Q: The target is a DUF6319 family protein from Pseudonocardia.

Target sequence: MERSARKPRARRRAEHPGPLTVNLTSTVEGEWTVEVLAGTRKIVTPTPVPATDVAAVSRSLPPAVAEAMMSALAEARRQQEERVTHLRAELDAAQRTLEQFRVD

Starting binder: SPSRLRLDVDVEVEERVEIIDGVRARIRVTRVRIRIRLDDRVLIFNVQITSIIADDGAVTLQISLDLEVEPLQ

A: Every structure and binding outcome here comes from computation, not measurement.

Q: In the first trial, what does V47I/E68F/V69I do to affinity?

A: It raises predicted affinity, and this variant becomes the parent sequence, the one to beat. The starting binder has no reliable pose. Now binder Ile47 packs against target Val65 and binder Phe68 against target His16, while Ile69 finds no lasting partner. Added hydrophobic contact may help, but no single mutation can take the credit.

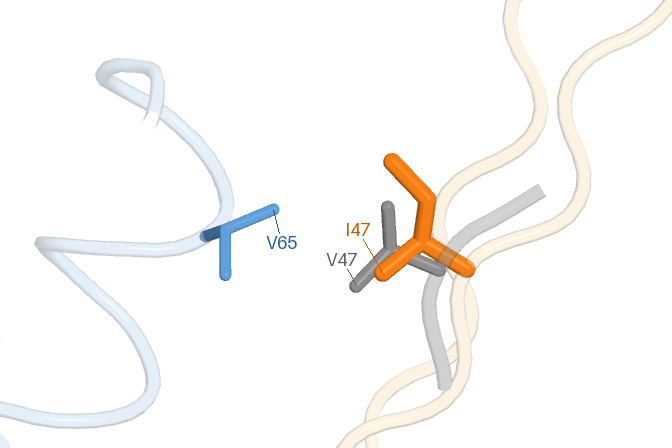
V47I beside target Val65, with the old side chain gray, the new one orange and target residues blue. In every panel, a dashed line is a polar contact in that particular model; only those that persist from model to model count as bonds in the text.

Q: What does V13I/I63L/Q73N do to binding?

A: It strengthens predicted binding, so all three are kept. Binder position 63 retains its backbone hydrogen bond to target Val22 but stops packing against target Met69. The other two make no consistent contact before or after, leaving the gain unexplained.

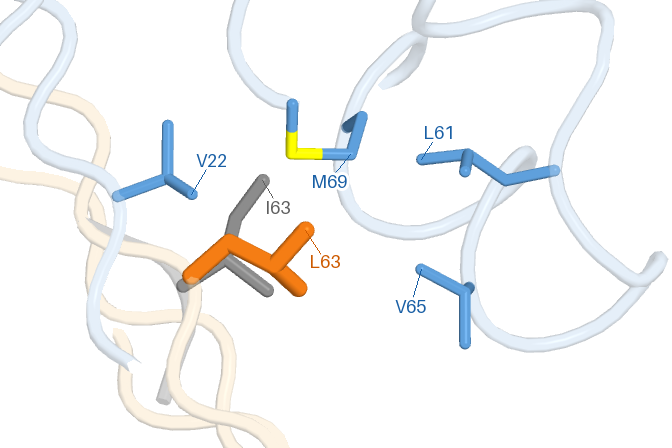
I63L with target Val22, Leu61, Val65 and Met69.

Q: Does A54F/P71R bind better or worse than the parent sequence?

A: Neither; the prediction is about the same, and the parent sequence stays. Binder residue 54 bonds to target Gln79 through its backbone, which either side chain allows. Position 71, previously unengaged, puts a positive charge near target Arg12 without evident cost.

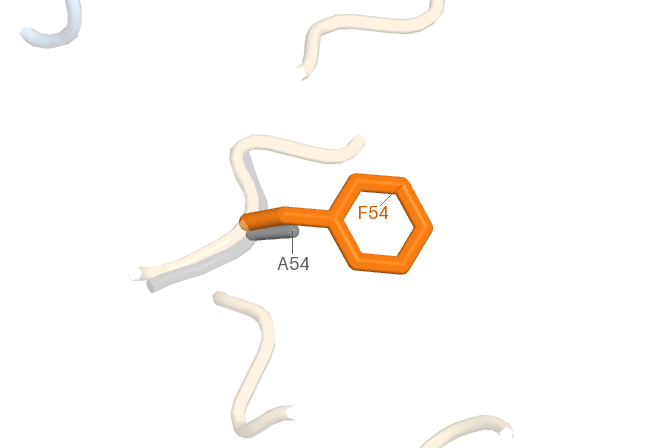
A54F, with no target residue near enough to draw.

Q: Which way does binding move with R26N/D56E?

A: Downward in the prediction, so both are dropped. Neutral Asn26 only grazes target Gln79 and cannot replace the binder's salt bridge from Arg26 to target Glu75. Binder Arg28 loses its bridge to Glu75 too. Binder Asp56 packs on target Val28 and makes a backbone hydrogen bond to target Arg83, whereas Glu56 merely brushes them. Either mutation could be responsible.

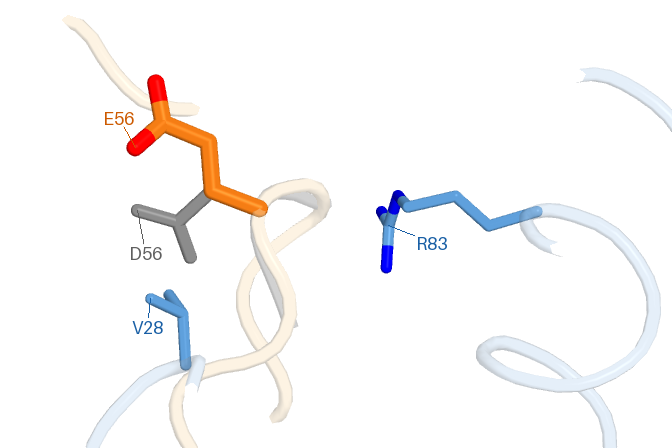
D56E with target Val28 and Arg83.

Q: Would L65M/I69E hurt binding?

A: No real effect is predicted, and the parent sequence stands. Binder Met65, hydrophobic like leucine, keeps the backbone bond to target Leu20 and adds packing against it. Binder position 69 gives up only a glancing contact with target Arg13.

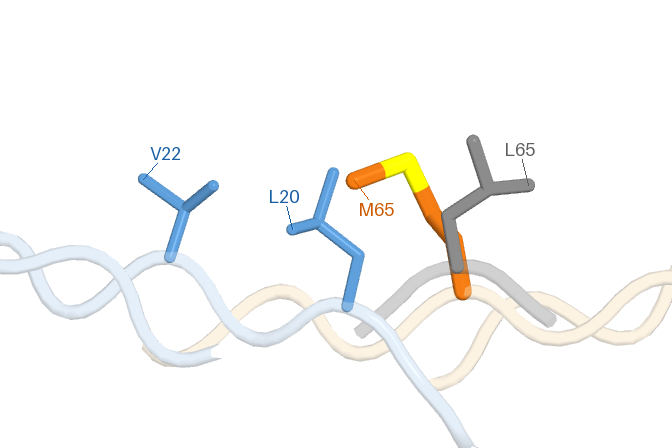
L65M with target Leu20 and Val22.

Q: What does I53S/V59H/Q62Y do to affinity?

A: It sharply reduces predicted affinity, leaving no reliable pose, and is discarded. In the parent sequence, binder Ile53 lies against the target's helix at Ala72, Glu75 and Ala76. Binder Val59 pairs backbones with target Ser26 and packs on target Trp32, while binder Gln62 rests on target Thr21. Polar replacements at 53 and 59 plausibly spoil that packing, though neither is isolated.

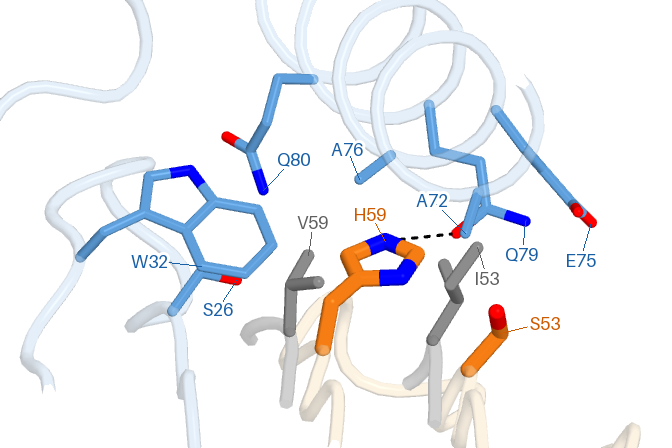
V59H and I53S with target Ser26, Trp32, Ala72, Glu75 and Ala76.

Q: How does L61A/D66E/I69T affect binding?

A: It greatly weakens predicted binding, with no dependable pose, and is rejected. Binder Leu61 bonds to the backbone of target Leu24 and fills the space among target Trp32, Met69 and Leu73, where alanine probably leaves a cavity. Binder Asp66 hydrogen-bonds to target His16 and touches Pro19, so lengthening it may also matter. Binder Ile69 has little contact to lose.

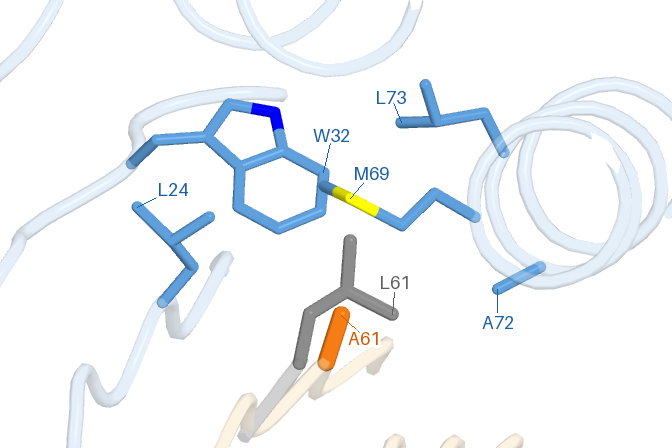
L61A with target Leu24, Trp32, Met69 and Leu73.

Q: Is V32T better or worse than the parent sequence?

A: Far worse in the prediction, with no reliable pose, so valine stays. Binder Val32 packs on target Ala64 and Val65. Threonine has nearly the same shape but swaps a methyl for a hydroxyl, suggesting that this spot needs a nonpolar surface.

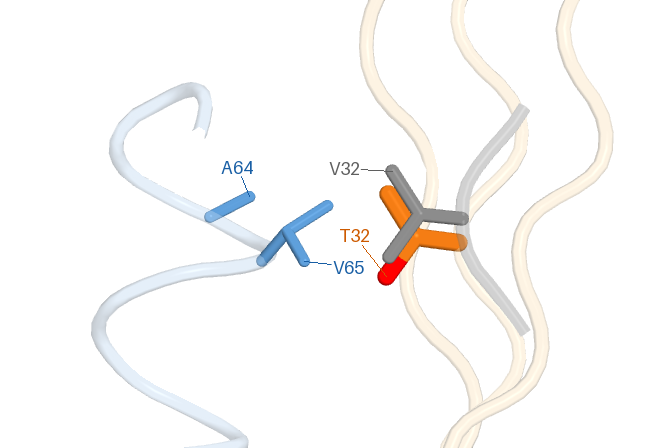
V32T with target Ala64 and Val65.

Q: In which direction does I49D/L67M take binding?

A: Predicted binding deteriorates, and neither mutation is kept. Binder Ile49 covers target Val65, Ala68 and Met69; Asp49 makes no stable contact, probably because a charge suits that greasy patch poorly. Binder Met67 gains only a faint touch on target Leu20. The pose shifts, bringing binder Leu5 onto target Val34, Thr47 and Val49, but both salt bridges to target Glu75 disappear.

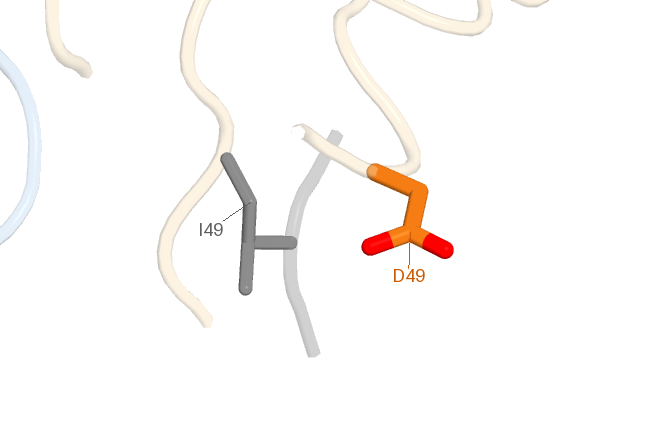
I49D, with the old binder overlaid on the new pose and no target residue near enough to draw.

Q: Would R26Y/R41Q/L65D hurt?

A: Yes, it is predicted to hurt badly, with no trustworthy pose, so it is set aside. Binder Tyr26 cannot form arginine's salt bridge to target Glu75, and binder Asp65 would put a charge beside hydrophobic target Leu20. Both are plausible causes. Binder Arg41 has no regular contact to lose.

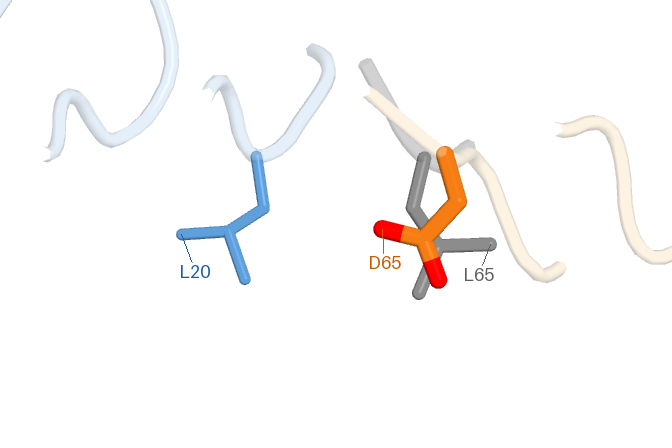
L65D beside target Leu20, with the variant overlaid on the earlier design's pose.

Q: What does L61I/L65F do to affinity?

A: It raises predicted affinity and becomes the parent sequence. Both positions keep their backbone bonds, to target Leu24 and Leu20 respectively. Binder Ile61 still packs on target Leu73 but lets go of Trp32 and Met69, while binder Phe65 newly reaches target Leu61. Binder Ile47 gains target Pro62, and binder Val32 loses target Ala64. The larger ring may fill space better, though the two mutations are not separated.

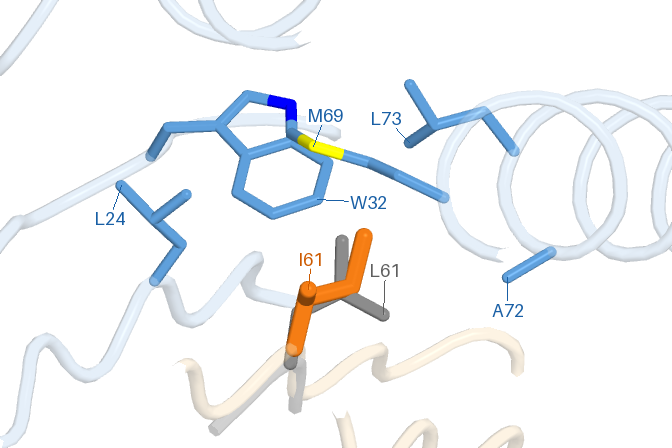
L61I with target Leu24, Trp32, Met69 and Leu73.

Q: What does D56E alone do to binding?

A: It weakens predicted binding, so aspartate stays. Either binder side chain packs on target Val28, but binder Ala54 loses its backbone bond to target Gln79. Binder Val32 regains target Ala64 and binder Val59 adds a backbone bond to target Ser26, apparently without compensating. The longer side chain may unsettle this loop, which also fits R26N/D56E.

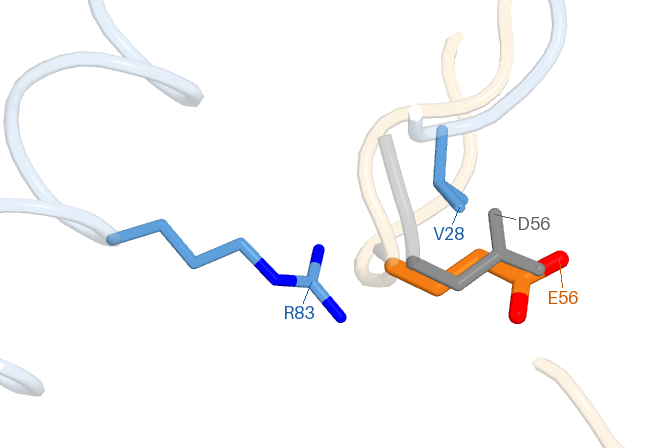
D56E with target Val28 and Arg83.

Q: Does D40Y/F65M bind better or worse?

A: Much worse, by prediction, and it is dropped. Binder Met65 keeps the backbone bond to target Leu20 but lacks the ring's contact with target Leu61. Binder Ile47 loses target Pro62, although binder Val59 gains target Ala76. Position 40 has no consistent contact either way. Losing the ring may matter, but methionine is tolerated in place of leucine earlier, so Tyr40 could share the blame.

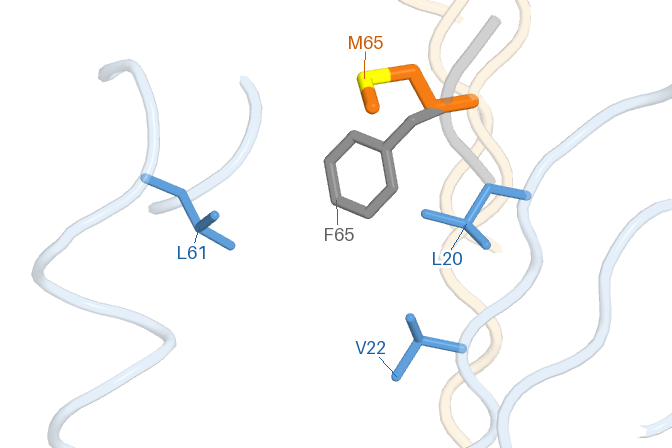
F65M with target Leu20, Val22 and Leu61.

Q: Which way does S51D/D66E move binding?

A: Steeply downward in the prediction, with no reliable pose, so the parent sequence stays. Binder Ser51 just grazes target Ala72, where a charge may be unwelcome. Binder Asp66 bonds to target His16 and packs on Pro19. Both variants containing D66E lose their pose, which casts suspicion on it without isolating it.

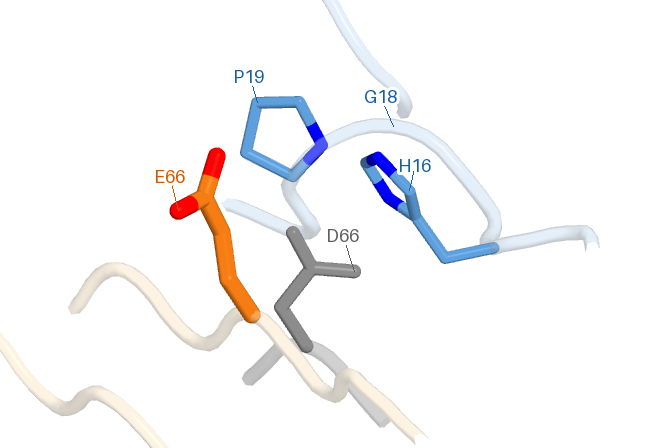
D66E with target His16, Gly18 and Pro19.

Q: Would I61K/L67A/P71E hurt binding?

A: Yes, severely in the prediction; no dependable pose emerges, and it is discarded. Binder Ile61 pairs with target Leu24 and packs on target Leu73, so lysine would bring a charge into hydrophobic surroundings. That seems the likeliest cause, since binder Leu67 and Pro71 have no lasting contacts.

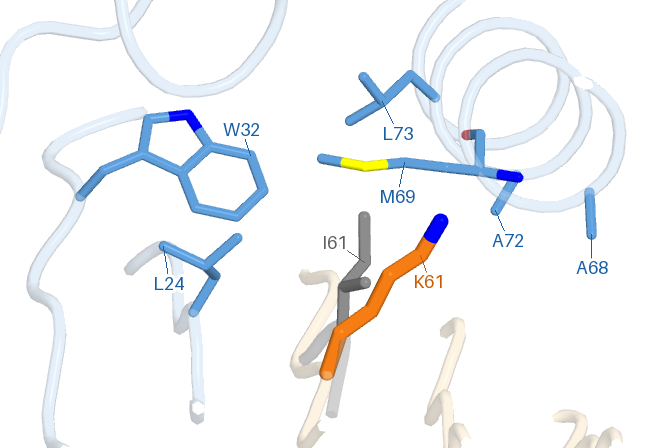
I61K with target Leu24, Trp32, Met69 and Leu73, the variant overlaid on the earlier design's pose.

Q: What does S64V do to affinity?

A: It raises predicted affinity and is carried forward. Binder Ser64 only skims target Pro19, Leu20 and Thr21, whereas Val64 packs against Thr21. Binder Val32 also recovers target Ala64. Valine favors strands, so it may steady the backbone pairing as well as add contact.

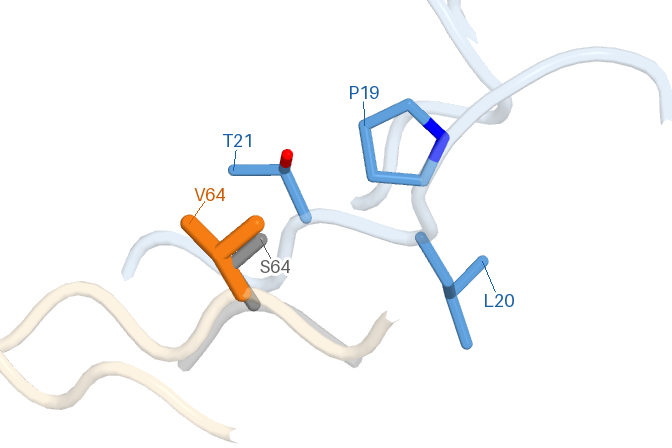
S64V with target Pro19, Leu20 and Thr21.

Q: And how does A58T/V59I/P71R affect binding?

A: It greatly weakens predicted binding and is not kept. Binder Ile59 retains target Ser26 and Trp32 and adds Ala76, and binder Ile61 gains target Trp32 and Ala72. However, binder Ile53 loses target Ala72 and Ala76, and binder Asp56 loses target Val28. Position 58 remains a light contact and 71 is unengaged. Extra bulk may displace neighbors, but the individual effects are unresolved.

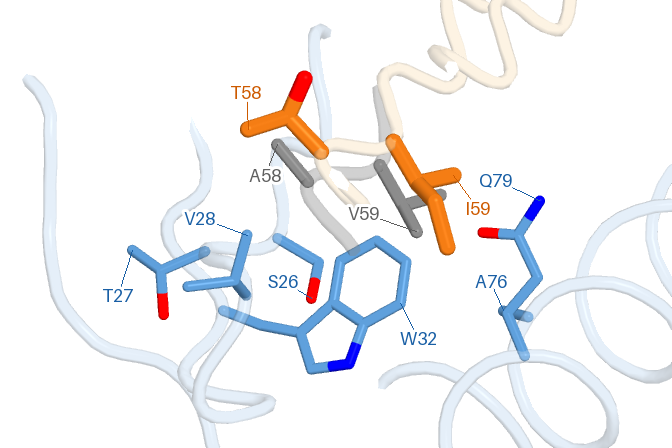
V59I and A58T with target Ser26, Val28, Trp32 and Ala76.

Q: Which design is best overall?

A: The S64V variant, which also carries V13I/V47I/L61I/I63L/L65F/E68F/V69I/Q73N. It has a confidently modelled interface and is predicted to bind far better than the start.

Final binder: SPSRLRLDVDVEIEERVEIIDGVRARIRVTRVRIRIRLDDRVLIFNIQITSIIADDGAVTIQLVFDLFIEPLN

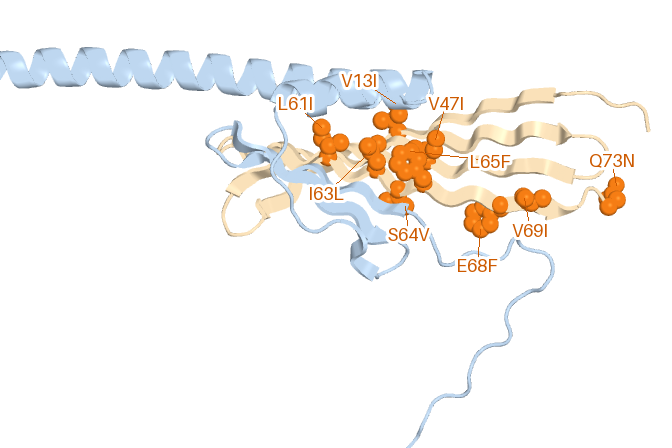
The final complex, with the target pale blue, the binder pale orange and side chains that differ from the start as orange spheres.

Q: What does this target want from a binder?

A: The predictions favor a strand that pairs backbones through binder positions 59, 61, 63 and 65 with target Ser26, Leu24, Val22 and Leu20. These positions suit hydrophobic side chains, here valine, isoleucine, leucine and phenylalanine. Alongside them, binder Gln62 hydrogen-bonds to target Asn23, and valine is preferred to serine at 64, against target Thr21.

They also favor binder Val32, Ile34, Ile47, Ile49 and Ile53 covering the target's nonpolar face from Pro62 to Ala76. Around that core, binder Arg26 and Arg28 pair with target Glu75, and the backbones of binder Ala54 and Asp56 bond to target Gln79 and Arg83.

The clearest things to avoid are threonine at binder position 32 and glutamate at 56, each unfavorable alone. With less certainty, because the mutations come in groups, the predictions disfavor charges at 49, 51, 61 and 65, small side chains at 53 and 61, extra bulk at 58 and 59, glutamate at 66, and giving up Arg26.